# An antibody Fv against a HicA family toxin

The target was a HicA family addiction module toxin from Bacteroidota. The site was a stretch of β-strands and their connecting loops, with helices at its edges.

Target sequence: MVKSSEFHRSIRKKGKKRGWYWTKESEGSHRIYKDKNGIRYPVPYHGAKEMDEGLRKKIIRDMELE

Starting Fv: VH: EVQLVQSGAEVKKPGASVKVSCKASGYGFTSYSYHWVRQAPGQGLEWIGGIIPKLGQTIYRRKFQGRVTMTADTSTSTVYMELSSLRSEDTAVYYCARAELNGFDYWGQGTLVTVSS VL: DVQVTQSPSSLSASVGDRVTITCRSSQSLRGDGGKNILSWYLHKPGKAPQLLIYEASKRASGVPDRFSGSGSGTDFTLTISSLQPEDFATYYCMQNLIDPYTFGQGTKVEIK

Modelled complex:
Amino acid sequence: MVKSSEFHRSIRKKGKKRGWYWTKESEGSHRIYKDKNGIRYPVPYHGAKEMDEGLRKKIIRDMELE
Amino acid sequence: EVQLVQSGAEVKKPGASVKVSCKASGYGFTSYSYHWVRQAPGQGLEWIGGIIPKLGQTIYRRKFQGRVTMTADTSTSTVYMELSSLRSEDTAVYYCARAELNGFDYWGQGTLVTVSS
Amino acid sequence: DVQVTQSPSSLSASVGDRVTITCRSSQSLRGDGGKNILSWYLHKPGKAPQLLIYEASKRASGVPDRFSGSGSGTDFTLTISSLQPEDFATYYCMQNLIDPYTFGQGTKVEIK
């Protein structure tokens, strides 16, 4: 139900404690995020396509969003 | 309190390899990335690369790709840097550092590596 | 690669002097949250580098308030308001927004 672009827009807001930001770098279809501790996390970006729910939940858990 | 304790000084011949260890104390070893920085005599600080223990990922500065390997052992909270095919210009003090605060908040004491014939 | 250039390369100063060191980046260090990913370090021979300032302007824990950082985007400044004997050292700025991480070439602050 969540579009890739909507999920990406929310990462900074929902990941404030970790300090996630987009590095402006990409690896293929993945945007590279980095937190204040230097942890890199590649997140697939597919614009208006809906995200796989399992993948979205995995990323939320791994990046400690919310 | 956080401490990074590095292995002792090394003297090597050209063509050899060196492996430096950096043991982190404190909690949350896998919550951080660890980086290696060197300073050659009379020179400034130079970033070599980093490792993300949680993801098993490494990032190396291009000039060191092919000669450097960074590894981590989560059971001992230790990161390692191995530099191969040593040359005299690799003589330097090698530091490990922990990334936090969008910077390097804790550093090891440094390990002098001397490469001489 | 992001180039980071410090100025001056060295300076001579007396205890009590105000010291200003600048750091210029070849591209903006402002992340997509508005934070500037630029830090300042103090380094003395035989010692580990010490974090002084993170995110351009925030003092690290235990760092005296005579140290301050300012600037944004591409231009940054470290100021020591009243130099103390223990402040004679080499100072570095570093950017770690974009891989590879890069340091300025250093500024050696010497006693006059």
């Amino acid at each position: 139900m969540v579009k890739s672009s909507e999920f990406h827009r929310s990462i900074r807001k929902k990941g404030k404690k970790r300090g996630w930001y987009w590095t402006k770098e990409s690896e293929g279809s993945h945007r590279i995020y980095k937190d204040k501790n230097g942890i890199r996390y590649p997140v697939p970006y597919h614009g208006a396509k809906e995200m796989d729910e399992g993948l979205r939940k995995k990323i939320i858990r791994d990046m400690e969003l919310e | 309190e956080v401490q990074l304790v590095q292995s002792g000084a090394e003297v090597k011949k050209p063509g050899a390899s060196v492996k430096v260890s950096c043991k982190a104390s404190g909690y949350g070893f896998t919550s951080y990335s660890y980086h290696w920085v060197r300073q050659a005599p009379g020179q400034g600080l130079e970033w070599i690369g980093g490792i993300i223990p949680k993801l098993g990922q490494t990032i190396y500065r291009r000039k060191f790709q092919g000669r450097v390997t960074m590894t981590a052992d989560t059971s001992t909270s230790t990161v390692y840097m191995e530099l191969s095919s040593l040359r005299s210009e690799d003589t330097a003090v090698y530091y490990c550092a922990r990334a936090e605060l969008n910077g390097f908040d804790y550093w090891g004491q440094g390990t002098l590596v001397t490469v001489s014939s | 690669d992001v180039q980071v250039t410090q100025s001056p390369s060295s300076l001579s100063a007396s205890v009590g002097d105000r010291v200003t060191i600048t750091c210029r980046s070849s591209q903006s260090l402002r992340g997509d949250g508005g934070k500037n990913i630029l830090s300042w370090y103090l380094h003395k021979p035989g010692k580990a580098p010490q974090l002084l300032i993170y995110e351009a302007s925030k003092r690290a824990s235990g760092v005296p308030d005579r140290f301050s950082g300012s600037g944004s985007g591409t231009d940054f400044t470290l100021t020591i308001s009243s130099l103390q004997p223990e402040d004679f050292a080499t100072y570095y700025c570093m950017q770690n927004l974009i891989d590879p991480y890069t340091f300025g070439q250093g500024t050696k602050v010497e006693i006059k």

All structures and outcomes here were computed, and none was confirmed by experiment. Numbering is sequential along each chain and follows no antibody scheme. Binder residues are marked VH or VL, and all others belong to the target. Each mutant was compared with the parent sequence, meaning the best design up to that point.

## CDR-L1 and the Tyr21 loop

In the computational screen, VL G33N was predicted to strengthen binding. The glycine had only grazed target Arg12, whereas the asparagine hydrogen-bonded to the Gly19 backbone and lay against Tyr21. VL Asn96 also gained a backbone hydrogen bond to Tyr21, and VH Ala99 met Asn37. A small polar side chain apparently gave CDR-L1 some purchase on this loop, and the mutation was carried forward.

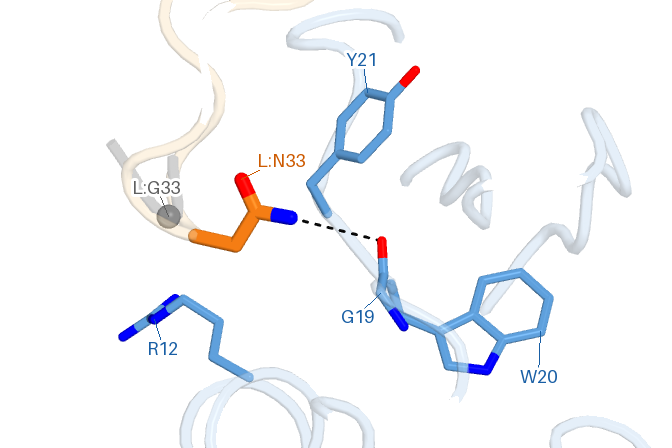
VL G33N beside target Arg12, Gly19 and Tyr21, with the old side chain gray, the new one orange and target residues blue. These views use one predicted model apiece and draw its polar contacts as dashes; some don't hold up in repeat predictions, and the text doesn't count them.

## The heavy chain at the Lys36–Gly38 turn

The predicted verdict on VH S33V was greatly reduced binding. The CDR-H1 serine had paired backbone to backbone with target Asn37, hydrogen-bonded to the main chain of Asn37 and Gly38, and nestled against Gly38. Valine has no hydroxyl and branches close to the backbone, which probably suited this tight spot poorly. The mutant could not be placed reliably on the target, so that remained an inference.

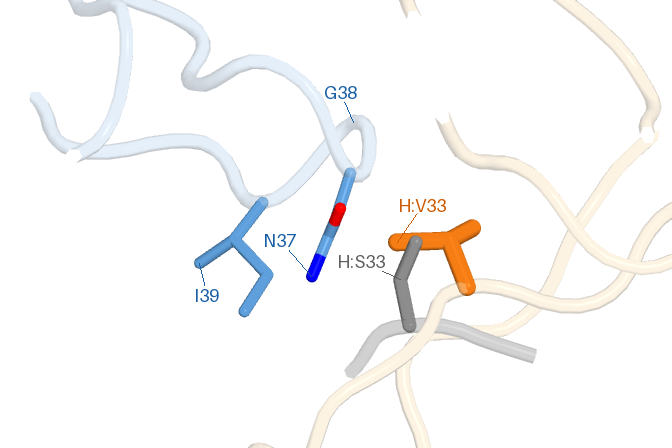
VH S33V with target Asn37, Gly38 and Ile39.

Here VH S33I also lowered predicted binding sharply. Again there was no trustworthy model of the complex, but isoleucine shares valine's branching and cannot replace a hydroxyl's hydrogen bonds. The serine stayed.

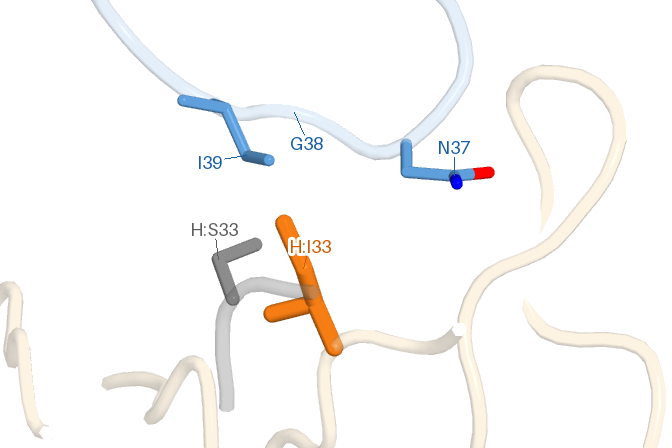
VH S33I with target Asn37, Gly38 and Ile39.

VH L101Y was expected to make the Fv neither tighter nor looser than the parent sequence. Both residues held target Lys36 through a main-chain hydrogen bond, which asks little of the side chain. Elsewhere, VH Lys54 gained a bond to the Asp62 backbone, while those from VL Asn33 to Gly19 and VL Asn96 to Tyr21 disappeared. Leucine was retained.

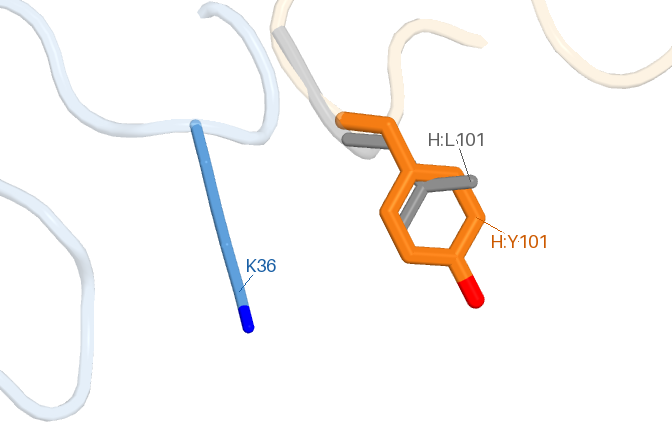
VH L101Y with target Lys36.

## Along CDR-L1

In the screen, VL N33L was predicted to weaken binding greatly, and it was dropped. Leucine rested against target Arg12, Gly19 and Tyr21 but could not make the asparagine's bond to Gly19. VL Asn96 also lost its bond to Tyr21, and VL Asp99 its salt bridge to Lys34. The previous mutant had shed both hydrogen bonds at no evident cost, so the salt bridge or an awkward hydrophobic fit seemed the likelier cause.

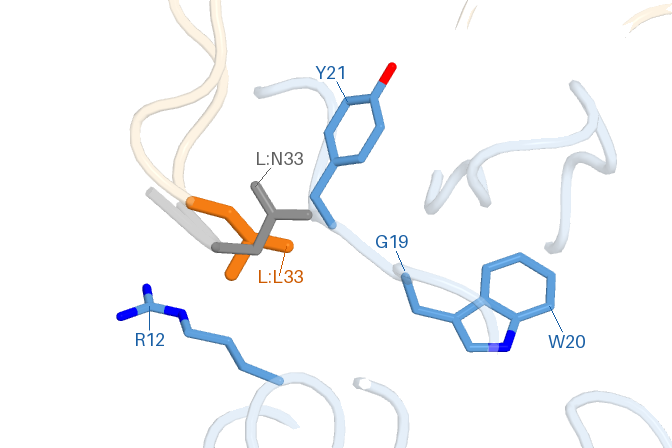
VL N33L with target Arg12, Gly19 and Tyr21.

The computed verdict on VL S28W was improved binding, and it joined the parent sequence. The serine had just brushed target Lys24 and the tryptophan made no consistent contact, so nothing local explained the gain. Across the interface, VH Lys54 and VH Leu55 settled against Asp62, the lysine bonding to its backbone, while VL Asn33 and VL Asn96 lost their bonds to Gly19 and Tyr21. The Fv may have shifted its seating.

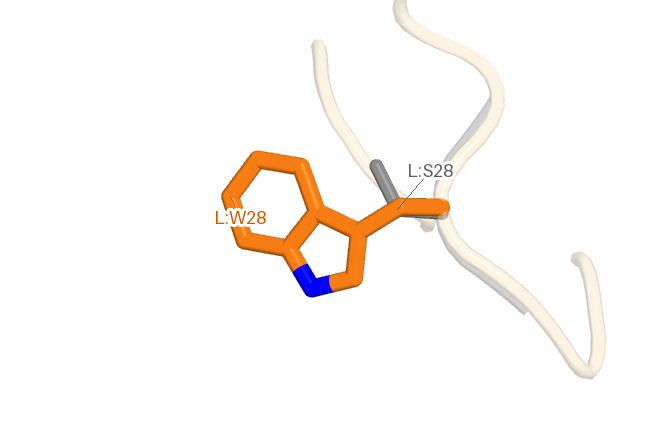
VL S28W, with the old binder laid onto the new pose and no target residue near enough to draw.

Here VL D32W lowered modelled binding steeply. The aspartate had formed a salt bridge with target Arg12 and hydrogen-bonded to the Trp22 backbone through both its side chain and main chain. Tryptophan touched Arg12, Tyr21, Trp22 and Tyr33, but of the polar links it kept only a backbone bond to Arg12. More distant losses included the salt bridge from VH Lys54 to Glu64. Aromatic surface seemed a poor substitute for a well-placed carboxylate, and the aspartate stayed.

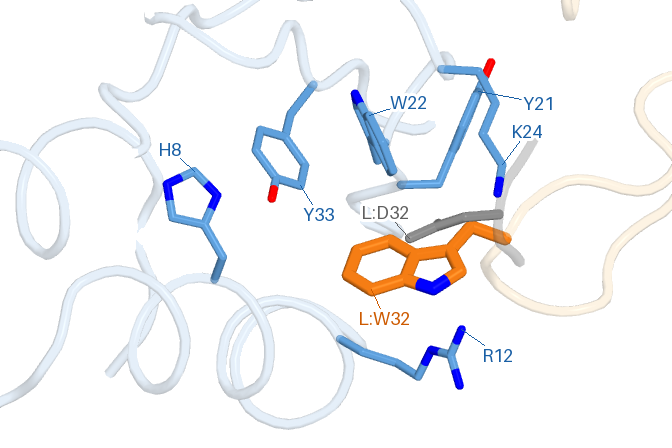
VL D32W with target Arg12, Tyr21, Trp22 and Tyr33.

## The heavy chain at Glu64 and Asn37

VH K54R was expected to give neither a tighter nor a looser binder, and was not adopted. Like the CDR-H2 lysine, arginine formed a salt bridge with target Glu64, bonded to the Asp62 backbone and sat near the like charge of Arg18. Its packing moved from Asp62 to Glu64, but either long cation appeared to serve.

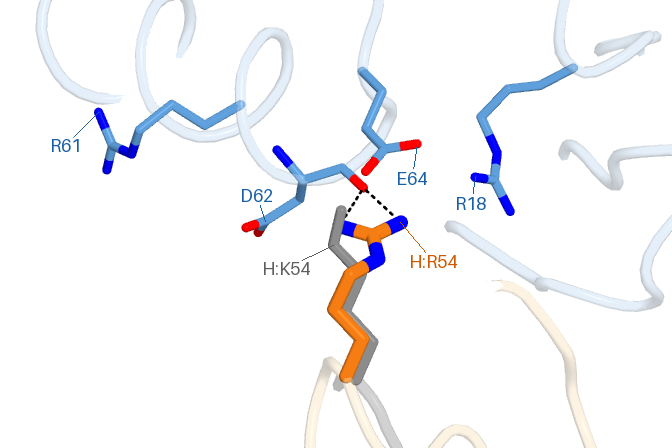
VH K54R with target Arg18, Asp62 and Glu64.

The screen predicted that VH Y32S would weaken binding. The tyrosine had leaned on target Asn37, whereas serine scarcely reached Asn37 or Ile39. VH Glu100 also lost a salt bridge to Lys36, although VL Tyr101 gained a hydrogen bond to Lys34. The ring probably provided useful cover for the turn, and it was kept.

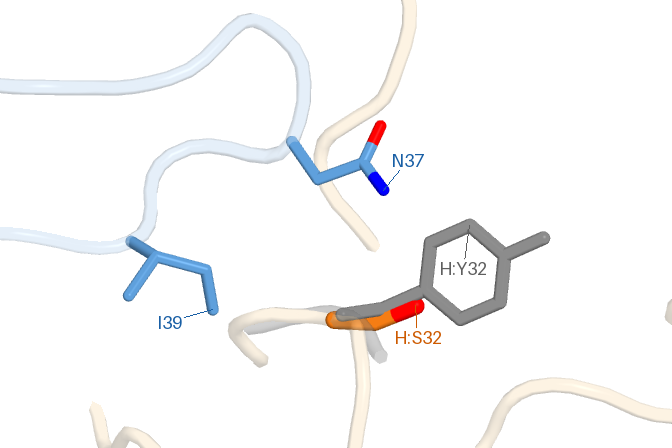
VH Y32S with target Asn37 and Ile39.

For VH A99I, the predicted verdict was improved binding. Alanine had touched only target Asn37, while isoleucine extended from CDR-H3 to Gly38 as well, presumably filling spare room. The salt bridge from VH Glu100 to Lys36 vanished here too, suggesting that the previous mutant had suffered mainly from losing its ring. The isoleucine was carried forward.

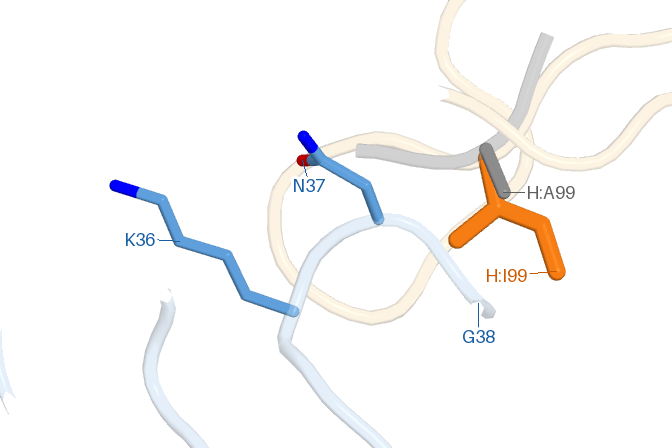
VH A99I with target Lys36, Asn37 and Gly38.

Here VH K54R, tried on the updated parent sequence, kept predicted binding steady. Arginine again preserved the salt bridge to target Glu64 and the bond to the Asp62 backbone, and lysine remained in place.

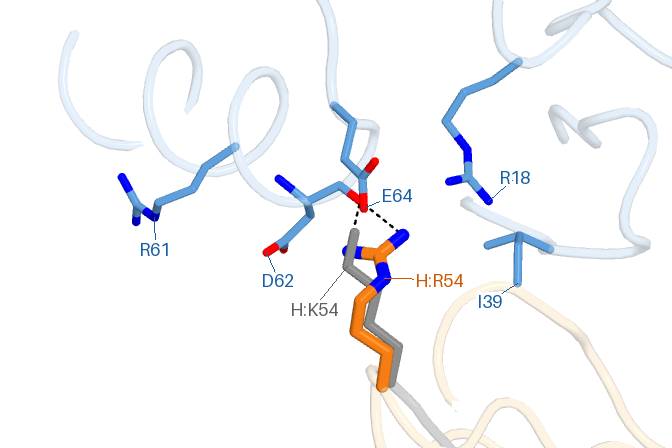
VH K54R with target Arg18, Ile39, Asp62 and Glu64.

## Charge pairs and backbone contacts around the site

VL D99L was expected to make a far looser binder than the parent sequence, and was set aside. The CDR-L3 aspartate had formed salt bridges with target Lys34 and Arg40, while leucine merely lay against Arg40. Backbone bonds from VL Leu97 to Lys34 and VH Ser31 to Arg18 also went. A new bond from VL Tyr101 to Lys34 apparently could not make up for leaving this basic patch without its countercharge.

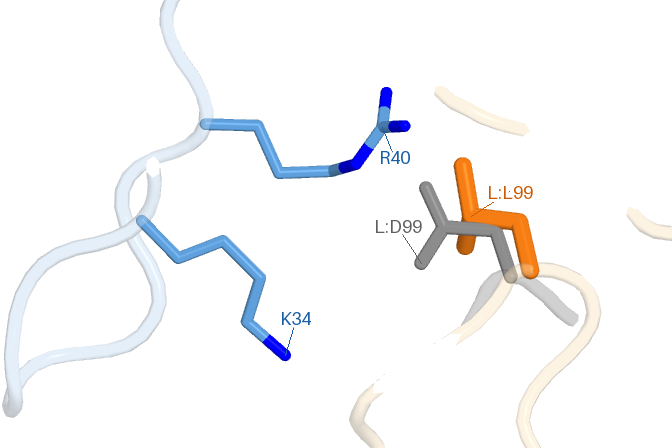
VL D99L with target Lys34 and Arg40.

In the screen, VH K54N was predicted to weaken binding severely, so lysine stayed. The shorter, neutral asparagine made no lasting target contact, giving up Asp62 and Glu64. Nearby, VH Ser31 lost its bond to Arg18, VH Ser33 its bond to Gly38, and VH Leu55 its contact with Tyr41. Together with the arginine mutants, this suggested that reach and positive charge outweighed any repulsion from Arg18.

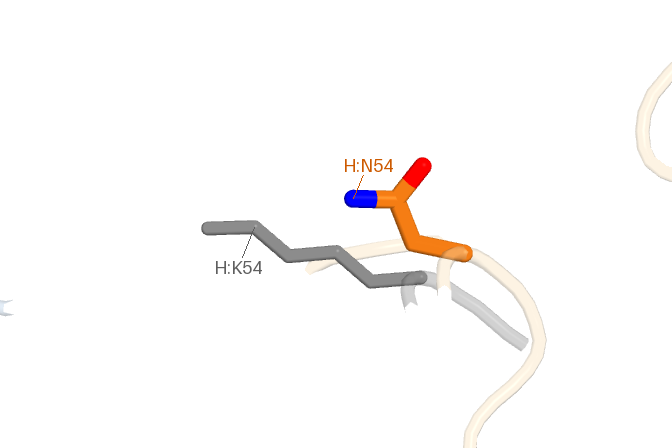
VH K54N, with the old binder laid onto the new pose and no target residue near enough to draw.

The computed verdict on VH L101Y, now in the later parent sequence, was unchanged binding. The main-chain bond to target Lys36 persisted and the ring added no contact, so leucine was kept.

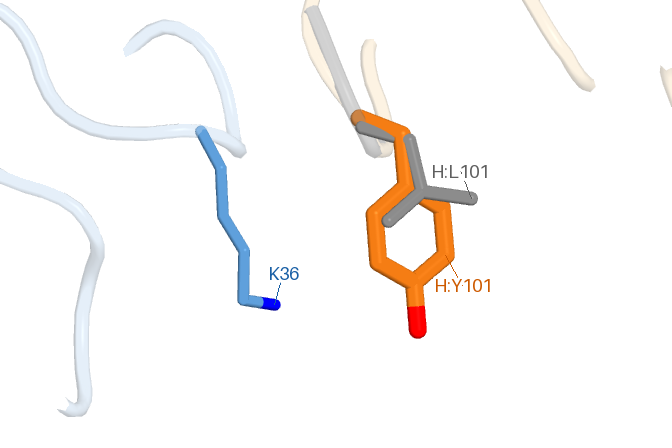
VH L101Y beside target Lys36.

Here VL G31E lowered predicted binding by a wide margin and was not retained. The CDR-L1 glycine had only skimmed target Tyr21, Trp22 and Lys24. Glutamate pressed against Tyr21, while its neighbour VL Asp32 lost its hydrogen bonds to Trp22 and gained a salt bridge to Lys24. Among other shifts, VL Asp99 came near the like-charged Glu25. Adding this side chain probably pushed the loop out of register.

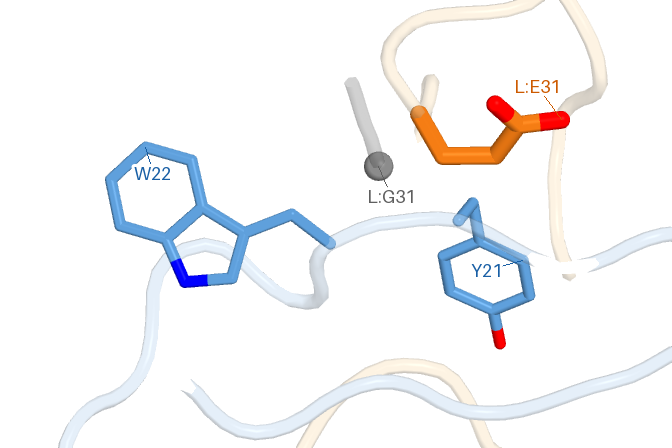
VL G31E with target Tyr21 and Trp22.

## The interface as a whole

The best design carried VL G33N + VL S28W + VH A99I. It was predicted to bind far better than the starting Fv, with moderate confidence in the modelled interface.

Final Fv: VH: EVQLVQSGAEVKKPGASVKVSCKASGYGFTSYSYHWVRQAPGQGLEWIGGIIPKLGQTIYRRKFQGRVTMTADTSTSTVYMELSSLRSEDTAVYYCARIELNGFDYWGQGTLVTVSS VL: DVQVTQSPSSLSASVGDRVTITCRSSQWLRGDNGKNILSWYLHKPGKAPQLLIYEASKRASGVPDRFSGSGSGTDFTLTISSLQPEDFATYYCMQNLIDPYTFGQGTKVEIK

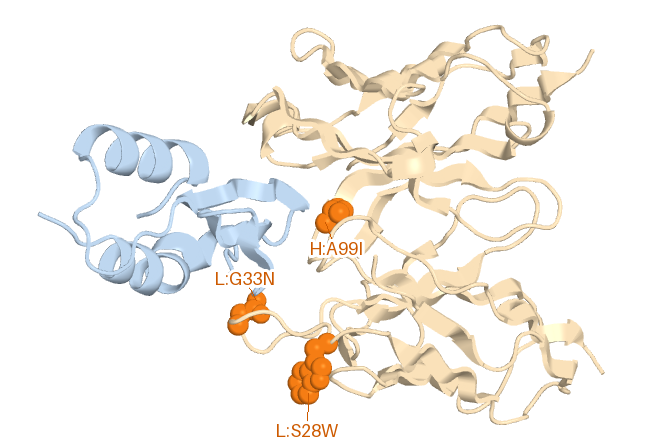
The final complex, with the target pale blue, the binder pale orange and the side chains that differ from the start as orange spheres.

The predictions favored a close grip on the target's Lys36–Gly38 turn: a small hydroxyl at VH Ser33, a ring at VH Tyr32, hydrophobic bulk at VH Ile99, and main-chain bonds from VH Leu101 and VH Asn102. Around that grip they favored complementary charges, with VL Asp32 facing Arg12, VL Asp99 facing Lys34 and Arg40, and lysine or arginine at VH position 54 reaching Glu64. In CDR-L1 they preferred glycine at position 31, asparagine at 33 and, for unclear reasons, tryptophan at 28.

Tyrosine at VH position 101 offered no predicted advantage. The changes to avoid, by these predictions, were branched hydrophobes at VH position 33, shortening VH Tyr32 or VH Lys54, glutamate at VL position 31, and hydrophobic replacements for VL Asp32, VL Asn33 or VL Asp99.